User: The target is an ABM domain-containing protein from Bacteroidota: MKKNRLFQLQPFVLLCVLSLTFAGCSPQHNYAFKQFNAPSQEAVLSIQGYVIVNPKKIEDLKVKWNALVTEMSKKPGFIDSNLSKGIGKSKLVLAHSKWKDLATLRNAFADKKIIELEAKLPKKQFVHLFNFGSLNNYKKK

The starting antibody Fv is: VH: QVQLVESGGGVVQPGGSLRLSCAASGFDFEEYDMHWVRQVPGKGLEWVAIILWYENPEYYADSVQGRFTISRDNSKKTLFLRMNSLRAEDTAVYYCAKDSETNWAAEYWGQGTLVTVSS VL: DIQMTQSPSTLSASVGDRVTITCRASQGVGFDLAWYQQKPGKAPKLLIYKAFILESGVPSRFSGSGSGTEFTLTITSLQPEDFATYYCQQYYNLWTFGQGTKVEIK

Structure prediction before any mutation:
Amino acid sequence: MKKNRLFQLQPFVLLCVLSLTFAGCSPQHNYAFKQFNAPSQEAVLSIQGYVIVNPKKIEDLKVKWNALVTEMSKKPGFIDSNLSKGIGKSKLVLAHSKWKDLATLRNAFADKKIIELEAKLPKKQFVHLFNFGSLNNYKKK
Amino acid sequence: QVQLVESGGGVVQPGGSLRLSCAASGFDFEEYDMHWVRQVPGKGLEWVAIILWYENPEYYADSVQGRFTISRDNSKKTLFLRMNSLRAEDTAVYYCAKDSETNWAAEYWGQGTLVTVSS
Amino acid sequence: DIQMTQSPSTLSASVGDRVTITCRASQGVGFDLAWYQQKPGKAPKLLIYKAFILESGVPSRFSGSGSGTEFTLTITSLQPEDFATYYCQQYYNLWTFGQGTKVEIK
């Protein structure tokens, strides 16, 4: 009963299942590594999901994310970032960063200091890259 | 102190079945992804399977997909590997391994348990 | 499937030598590479993760470098206790291990 019920486990696990092959679906969310190495892409939004069951660990995540963002913000092409808690009883925390293009994101994550800071964060439940605003970009006046 | 202790290895005929166990202690077992890795004596390491800590999704190497089942009992702090339809090439020392909170590298390993598949 | 190839398969060295082991991935793995030490009859021990970050308690004579498809483990002053087999492992997409490099002390 519990085995192979991926559609009933997590909303974000659905992204992995929709890729339709077991080889393309792994705990490291391997489709994001293909996106990371895609040809030239502009207006890149990087989204990471974390599952934090112990609420005492949320403050630790905030400290570690802030340390990483401080270094990312010094890199060419960094635009902004936030860290958002899921509403209600949700255990999900979303972290995102926006970059001018994929090349600037890749260059930032070739820096050993950024890699070391990212390596202190919990493992990601998922990672996905988007071209932000590519379908619609509405701003309220 | 982190400890991982495998058991349940032995000699079995081709087509047979075994269940391996890994008793875990010294850490909050329910919060970590767990792996099985095997090593043919005198040969290299081969990853077999992972079970994730959160809601327990399972992933398998192609060589064992459909024949092996990884599972866990968090109340008993025990990892399992049920091996069915065993073949001669499944002969190996089987290790359980713990990765970390921050990466998938295997930070702790058990001592291993030997599985021999022969007529 | 990402294949990992180590070289050399075996090397002999003296105490105090600098030893270099290389690992090649069939596809880019970024920095998601680990190095392990395994002594006869023992389980592997993690030395390095993220290609260059030393695991706690690992002597500073061990270092790692590289990214993408080419990686190196270096031991800068080989000690008698460093006689072992060394494995690289990618963890970018599932796990794949190299075939191992046996370091023999002369």
């Amino acid at each position: 009963m519990k085995k192979n019920r991926l559609f009933q486990l997590q909303p974000f696990v659905l992204l992995c299942v929709l890729s339709l092959t077991f080889a393309g679906c792994s705990p490291q969310h391997n489709y994001a590594f293909k996106q990371f190495n895609a040809p030239s892409q502009e207006a890149v939004l990087s989204i990471q999901g974390y599952v934090i069951v112990n609420p005492k660990k949320i403050e630790d995540l905030k400290v570690k994310w802030n340390a990483l963002v401080t270094e990312m913000s010094k890199k060419p092409g960094f635009i902004d970032s936030n860290l958002s808690k899921g509403i209600g009883k949700s255990k999900l925390v979303l972290a995102h960063s926006k970059w001018k293009d994929l090349a600037t994101l890749r260059n930032a994550f070739a820096d050993k200091k950024i890699i070391e800071l990212e390596a202190k964060l919990p493992k990601k439940q998922f990672v996905h890259l988007f071209n932000f605003g590519s379908l619609n970009n509405y701003k309220k006046k | 102190q982190v400890q991982l202790v495998e058991s349940g290895g032995g000699v079995v005929q081709p087509g047979g079945s075994l269940r391996l166990s890994c008793a875990a202690s010294g850490f909050d077992f329910e919060e970590y992804d767990m792996h099985w890795v095997r090593q043919v004596p005198g040969k290299g390491l081969e990853w077999v399977a992972i079970i994730l800590w959160y809601e327990n999704p399972e992933y398998y190497a192609d060589s064992v997909q459909g024949r092996f089942t990884i599972s866990r009992d968090n109340s008993k702090k025990t990892l399992f590997l049920r091996m069915n339809s065993l073949r001669a090439e499944d002969t190996a020392v089987y290790y359980c391994a713990k990765d970390s909170e921050t990466n998938w590298a295997a930070e702790y390993w058990g001592q291993g348990t030997l599985v021999t598949v022969s007529s | 499937d990402i294949q990992m190839t180590q070289s050399p398969s075996t090397l002999s060295a003296s105490v105090g030598d600098r030893v270099t082991i290389t690992c090649r991935a069939s596809q880019g793995v970024g920095f998601d590479l680990a190095w392990y030490q395994q002594k006869p009859g023992k389980a592997p021990k993690l030395l390095i993760y993220k290609a260059f970050i030393l695991e706690s308690g690992v002597p500073s004579r061990f270092s790692g470098s590289g990214s993408g498809t080419e990686f190196t483990l270096t031991i800068t002053s080989l000690q008698p206790e460093d006689f072992a087999t060394y494995y690289c492992q990618q963890y970018y997409n599932l796990w794949t291990f190299g075939q191992g490099t046996k370091v023999e002390i002369k």

Where do they meet?

Expert: Every structure and outcome here comes from computational prediction, without experimental confirmation. Each chain is numbered sequentially; antibody residues are marked VH or VL, and unmarked ones are the target's.

VH covers Val51 and Val53, forms salt bridges with Lys57 and Lys123, and shares the Ser26–Gln28 loop with VL. VL also meets Asn30, Phe33 and the helix around Ile115.

User: Do VL phenylalanine 31 to isoleucine, isoleucine 53 to methionine, asparagine 93 to serine and leucine 94 to methionine strengthen or weaken the grip?

Expert: They weaken it greatly in the prediction. The original residues touch Ile115, Glu116, Asn30 and the Ser26 loop. The variant has no reliable pose, so the cause is unclear.

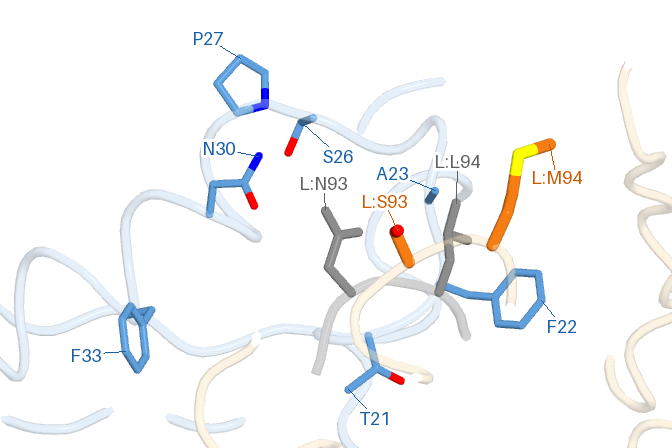
VL asparagine 93 to serine and leucine 94 to methionine near Ser26 and Asn30, with old side chains gray, new ones orange and the target blue. These views use one predicted model apiece and draw its polar contacts as dashes; the text goes by what most predictions agree on, which may be fewer bonds.

User: Is a variant with VH isoleucine 50 to lysine, leucine 52 to lysine, tyrosine 54 to phenylalanine and VL tyrosine 91 to valine worth synthesizing?

Expert: No, predicted binding is far worse. No dependable pose emerges. VH Leu52 normally rests on Pro27, where a charge may be unwelcome.

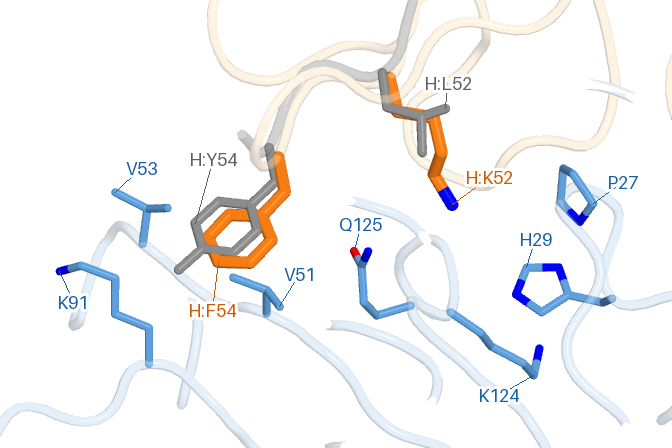
VH tyrosine 54 to phenylalanine and leucine 52 to lysine near Pro27 and Val53.

User: With VH tyrosine 54 to serine and glutamate 58 to glutamine, plus VL phenylalanine 31 to valine and tyrosine 91 to tryptophan, is binding retained, exceeded or reduced?

Expert: Predicted binding falls far short. The pose is uncertain, but serine is probably too small to cover Val51 and Val53 as tyrosine does.

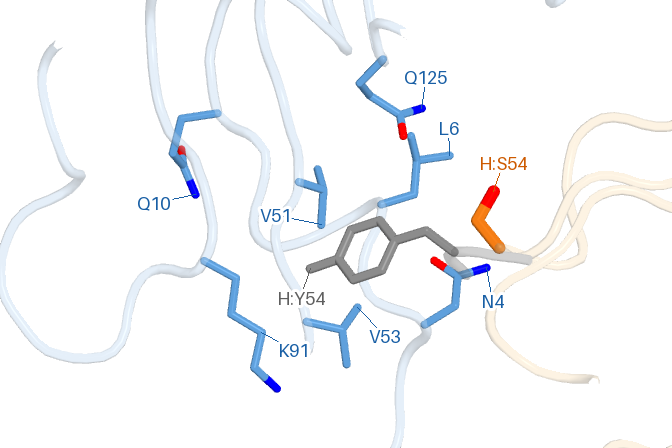
VH tyrosine 54 to serine near Val51 and Val53.

User: True or false: VH leucine 52 to glutamine, glutamate 58 to glutamine, aspartate 99 to serine and VL tyrosine 92 to glycine strengthen binding.

Expert: False; predicted binding is essentially unchanged. VH Ser99 hydrogen-bonds to Lys123 in place of a salt bridge. Packing on Pro27 and Phe33 loosens and the Lys3 contact disappears, while VL Phe31 gains Ala110. The starting sequence remains the working design.

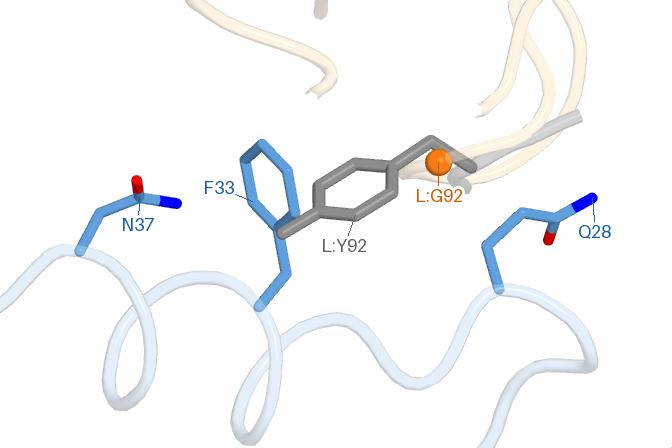
VL tyrosine 92 to glycine near Gln28 and Phe33.

User: Do VH tyrosine 54 to arginine and tryptophan 104 to histidine make a better binder?

Expert: No, a poorer one is predicted. The arginine trades Val53 for Gln125, and the histidine leaves Pro27, Gln28 and Lys123 for Ala119. As the pose shifts, VH Asp33 and Asp99 lose their salt bridges to Lys123, which its new contacts apparently cannot offset.

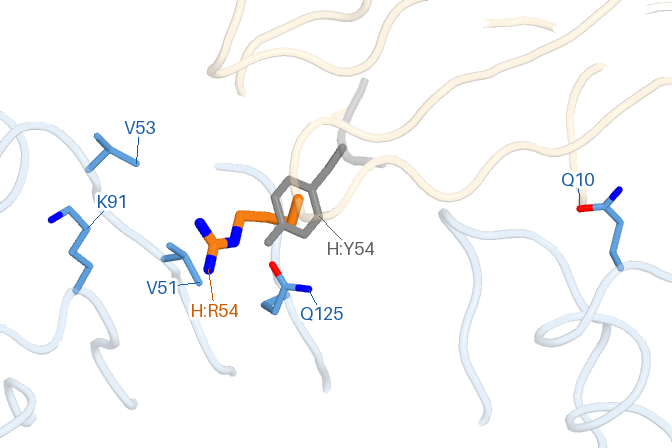
VH tyrosine 54 to arginine near Val51, Val53 and Gln125.

User: How do VH isoleucine 50 to leucine and tyrosine 54 to lysine, with VL isoleucine 53 to leucine and asparagine 93 to glycine, affect the grip?

Expert: The modelled grip is much weaker. No convincing pose forms, though lysine seems a poor partner for the hydrophobic Val51 and Val53.

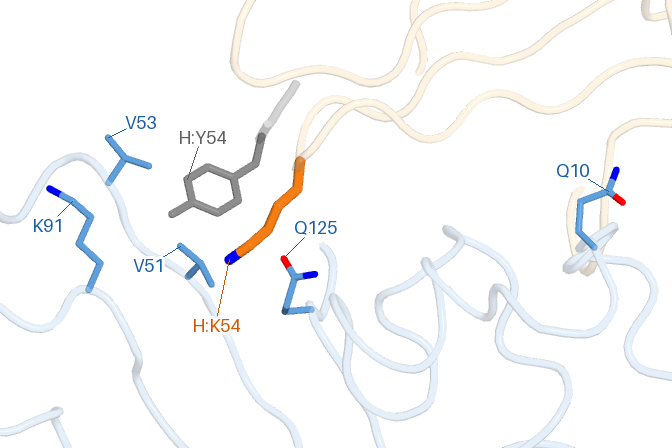
VH tyrosine 54 to lysine near Val51 and Val53.

User: Would VL phenylalanine 31 to isoleucine with isoleucine 53 to tyrosine be worth making?

Expert: No, it is expected to bind far worse. The pose is unresolved. The variant may miss the flat ring against Ile115, or tyrosine may crowd Glu116.

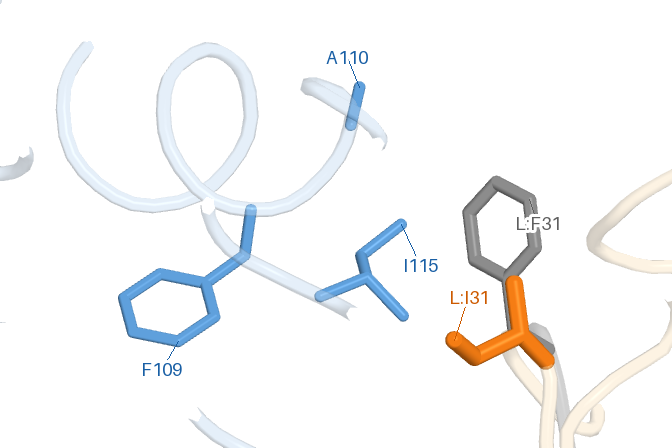
VL phenylalanine 31 to isoleucine near Ile115, overlaid on the earlier design's pose.

User: Does VH tyrosine 54 to valine with VL tyrosine 92 to aspartate match, exceed or trail the working design?

Expert: It trails far behind in predicted binding. The valine keeps Val51 but swaps Val53 for Gln125, and the aspartate only grazes Phe33. The shifted pose also pulls VH Leu52 and Tyr59 off Pro27.

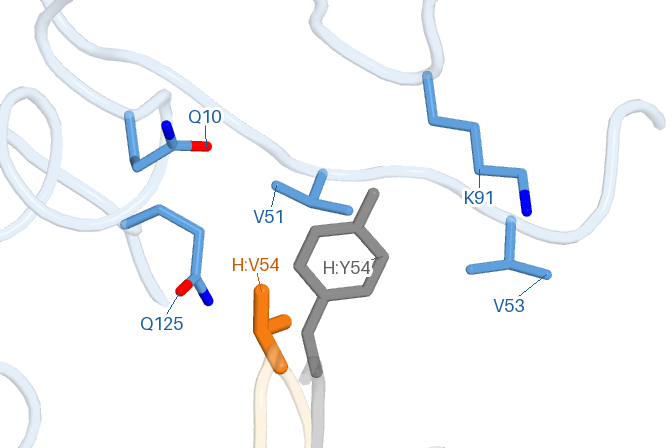
VH tyrosine 54 to valine near Val51, Val53 and Gln125.

User: True or false: VH glutamate 55 to aspartate and tyrosine 59 to isoleucine, with VL phenylalanine 52 to glutamine and tyrosine 92 to proline, improve binding.

Expert: False; computed binding gets much weaker. No pose is trustworthy. Removing the rings that lie on Ser26 and Pro27 and along Lys112, Ile115 and Glu116 plausibly contributes.

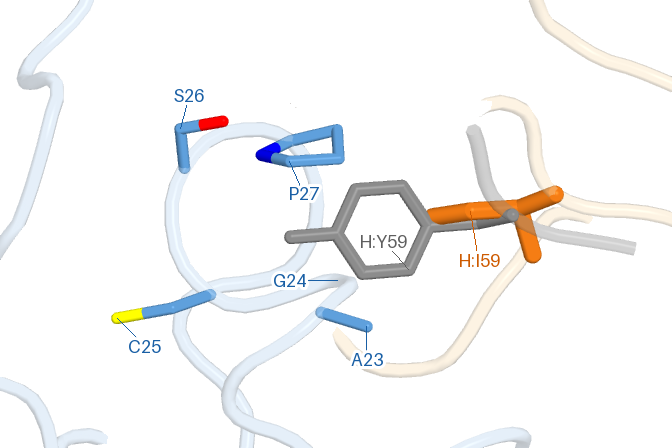
VH tyrosine 59 to isoleucine near Ser26 and Pro27.

User: Is VH aspartate 99 to proline with VL tyrosine 92 to phenylalanine an improvement?

Expert: No, the predicted binder is far poorer. Its pose is unsettled. Unlike serine, proline offers Lys123 no polar side chain and may distort CDR-H3.

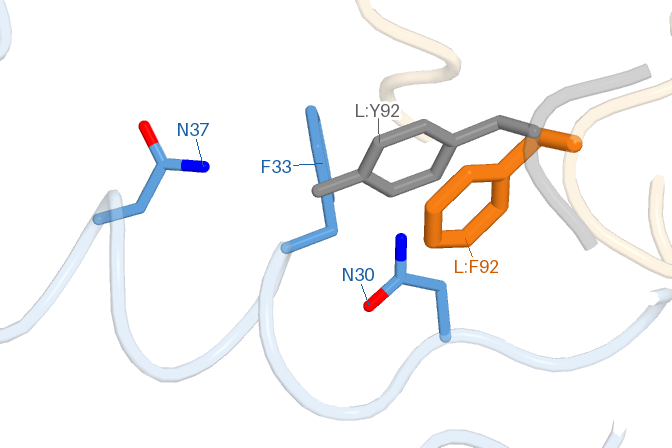
VL tyrosine 92 to phenylalanine near Phe33.

User: Do VH leucine 52 to phenylalanine and tryptophan 53 to leucine tighten or loosen the grip?

Expert: They are predicted to loosen it sharply. No clear pose results. Phenylalanine may crowd Pro27, and leucine offers Val51 and Val53 less surface than tryptophan.

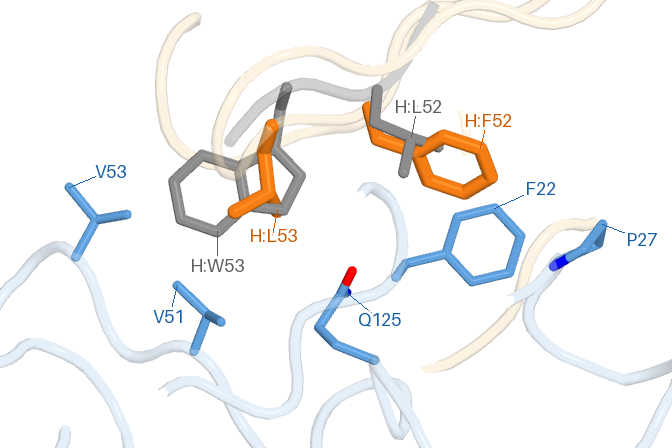
VH leucine 52 to phenylalanine and tryptophan 53 to leucine near Pro27, Val51 and Val53.

User: Should I synthesize VH isoleucine 50 to methionine, tyrosine 59 to alanine and threonine 102 to isoleucine with VL phenylalanine 31 to proline?

Expert: No, expected binding is far worse. The model cannot place it confidently. Isoleucine lacks threonine's hydroxyl for bonding to the Ala119 backbone, and the rings against Pro27 and Ile115 are gone.

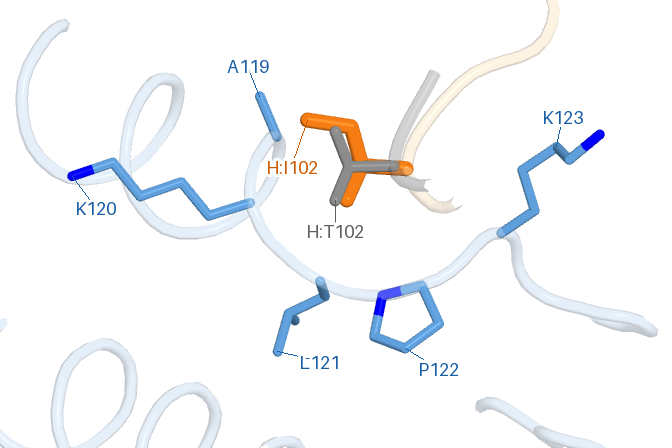
VH threonine 102 to isoleucine near Ala119, Lys120 and Leu121.

User: Does VH asparagine 103 to glycine with VL tyrosine 92 to glycine retain, exceed or fall short of the current binding?

Expert: It falls short in the prediction. VH 103 still just brushes Lys123, and VL 92 loosens on Phe33. The added flexibility may explain a shift that costs VH Ser100 its bond to Lys123 and VH Trp104 its packing on Pro27 and Gln28.

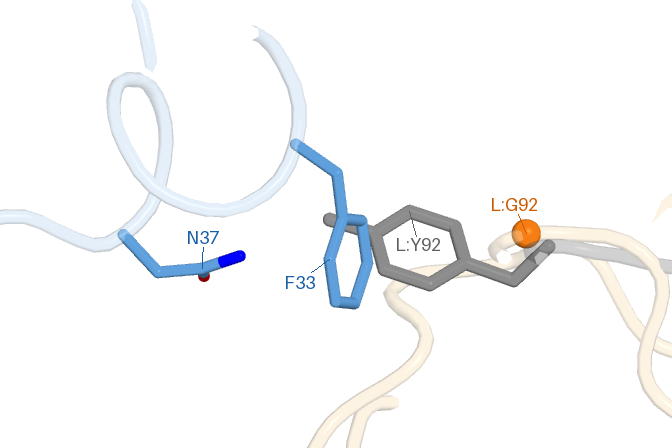
VL tyrosine 92 to glycine near Phe33 and Asn37.

User: True or false: VH glutamate 55 to methionine and asparagine 103 to glutamine, with VL tyrosine 92 to alanine and asparagine 93 to glutamate, strengthen binding.

Expert: True, predicted binding improves, and this becomes the working design. The longer VH Gln103 hydrogen-bonds to the Ala119 backbone, which may help, though no replacement is isolated. VH Met55 has no steady partner, VL Ala92 leaves Phe33, VL Glu93 loses the hydrogen bonds to Ser26 and Asn30, and packing on Pro27 declines. The contacts therefore explain the gain poorly.

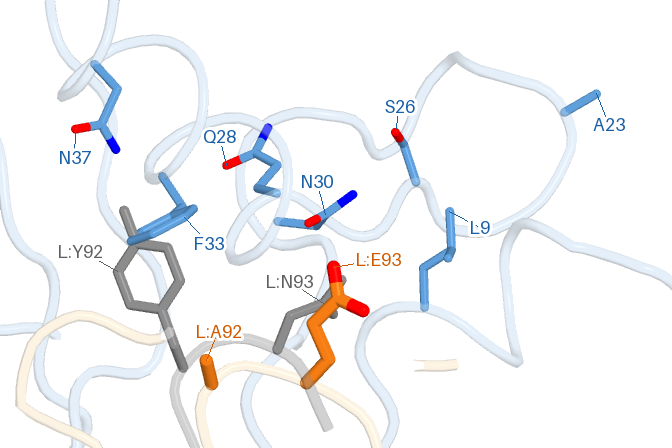
VL asparagine 93 to glutamate and tyrosine 92 to alanine near Asn30 and Phe33.

User: Does adding VL leucine 94 to glycine and tryptophan 95 to tyrosine give a better binder?

Expert: Yes, a better one is predicted, and both replacements join the working design. VL 94, by now resting on Gln8, regains its backbone hydrogen bond to Gln28, while VL Tyr95 newly skims Pro27 and Gln28. Less bulk may let this target loop settle: VH Leu52 and Tyr59 return to Pro27. VH Gln103 also gains a backbone bond to Lys123.

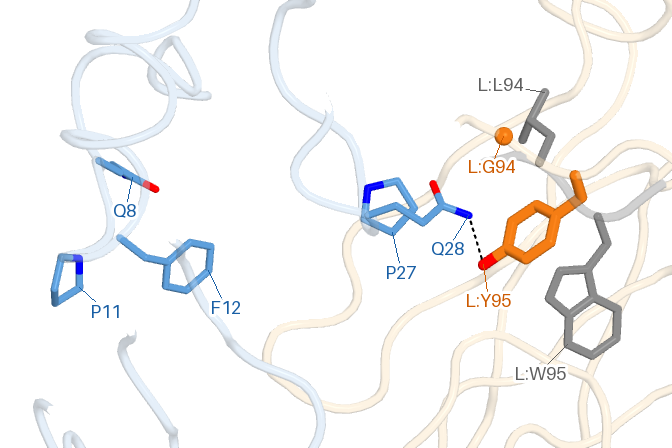
VL leucine 94 to glycine and tryptophan 95 to tyrosine near Pro27 and Gln28.

User: Do VH leucine 52 to phenylalanine and VL glycine 28 to aspartate, phenylalanine 31 to methionine and phenylalanine 52 to tyrosine strengthen or weaken that grip?

Expert: They weaken it greatly in the model. VH Phe52 keeps Pro27, VL Asp28 meets Phe33, and VL Tyr52 adds hydrogen bonds to Glu116 and the Lys112 backbone. However, VL Met31 hardly reaches Ile115, VH Tyr59 leaves Ser26 and VH Gln103 loses Lys123, which may outweigh those gains.

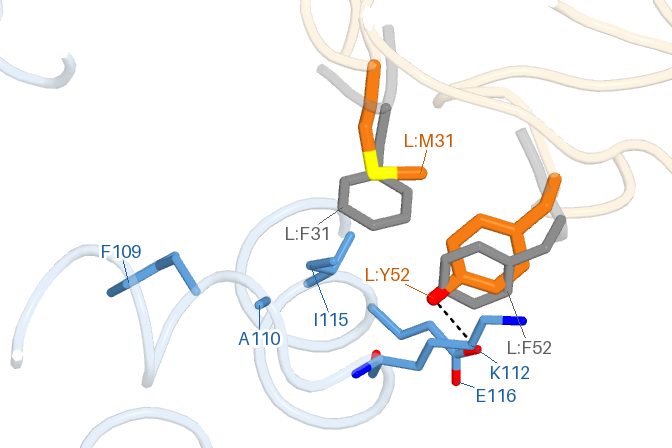
VL phenylalanine 52 to tyrosine and phenylalanine 31 to methionine near Lys112, Ile115 and Glu116.

User: Which design is best overall?

Expert: The one with VH Met55 and Gln103 and VL Ala92, Glu93, Gly94 and Tyr95, predicted to bind far better than the start: VH: QVQLVESGGGVVQPGGSLRLSCAASGFDFEEYDMHWVRQVPGKGLEWVAIILWYMNPEYYADSVQGRFTISRDNSKKTLFLRMNSLRAEDTAVYYCAKDSETQWAAEYWGQGTLVTVSS VL: DIQMTQSPSTLSASVGDRVTITCRASQGVGFDLAWYQQKPGKAPKLLIYKAFILESGVPSRFSGSGSGTEFTLTITSLQPEDFATYYCQQYAEGYTFGQGTKVEIK

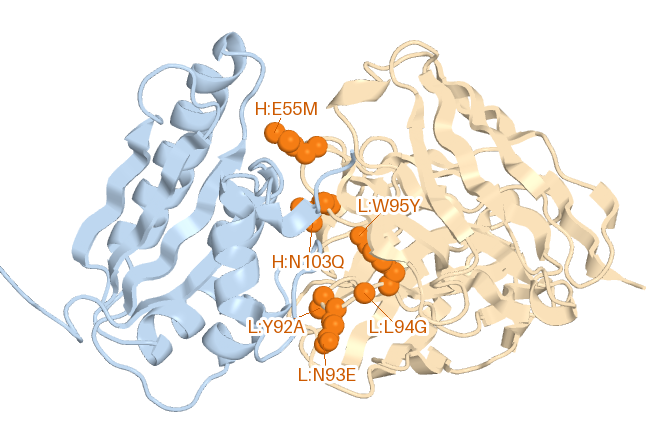
The final complex, with the target pale blue, the binder pale orange and changed side chains as orange spheres.

User: What does this target want from a binder?

Expert: The predictions favor aromatic cover: VH Trp53 and Tyr54 on Val51 and Val53, VH Tyr59 and Trp104 on Pro27, and VL Phe31 and Phe52 on Ile115. They favor acids, with VH Glu31 and Glu101 at Lys57 and VH Asp33 and Asp99 at Lys123, although serine at VH 99 is tolerated in one combination. Polar VH Thr102 and Gln103 suit the Ala119 backbone, and small VL Ala92 and Gly94 fit the best design, so a ring at VL 92 appears dispensable.

They disfavor replacing VH Tyr54 or VL Phe31, since every such variant fares worse, and putting proline into contact loops. Because replacements always come in groups, these preferences remain inferences.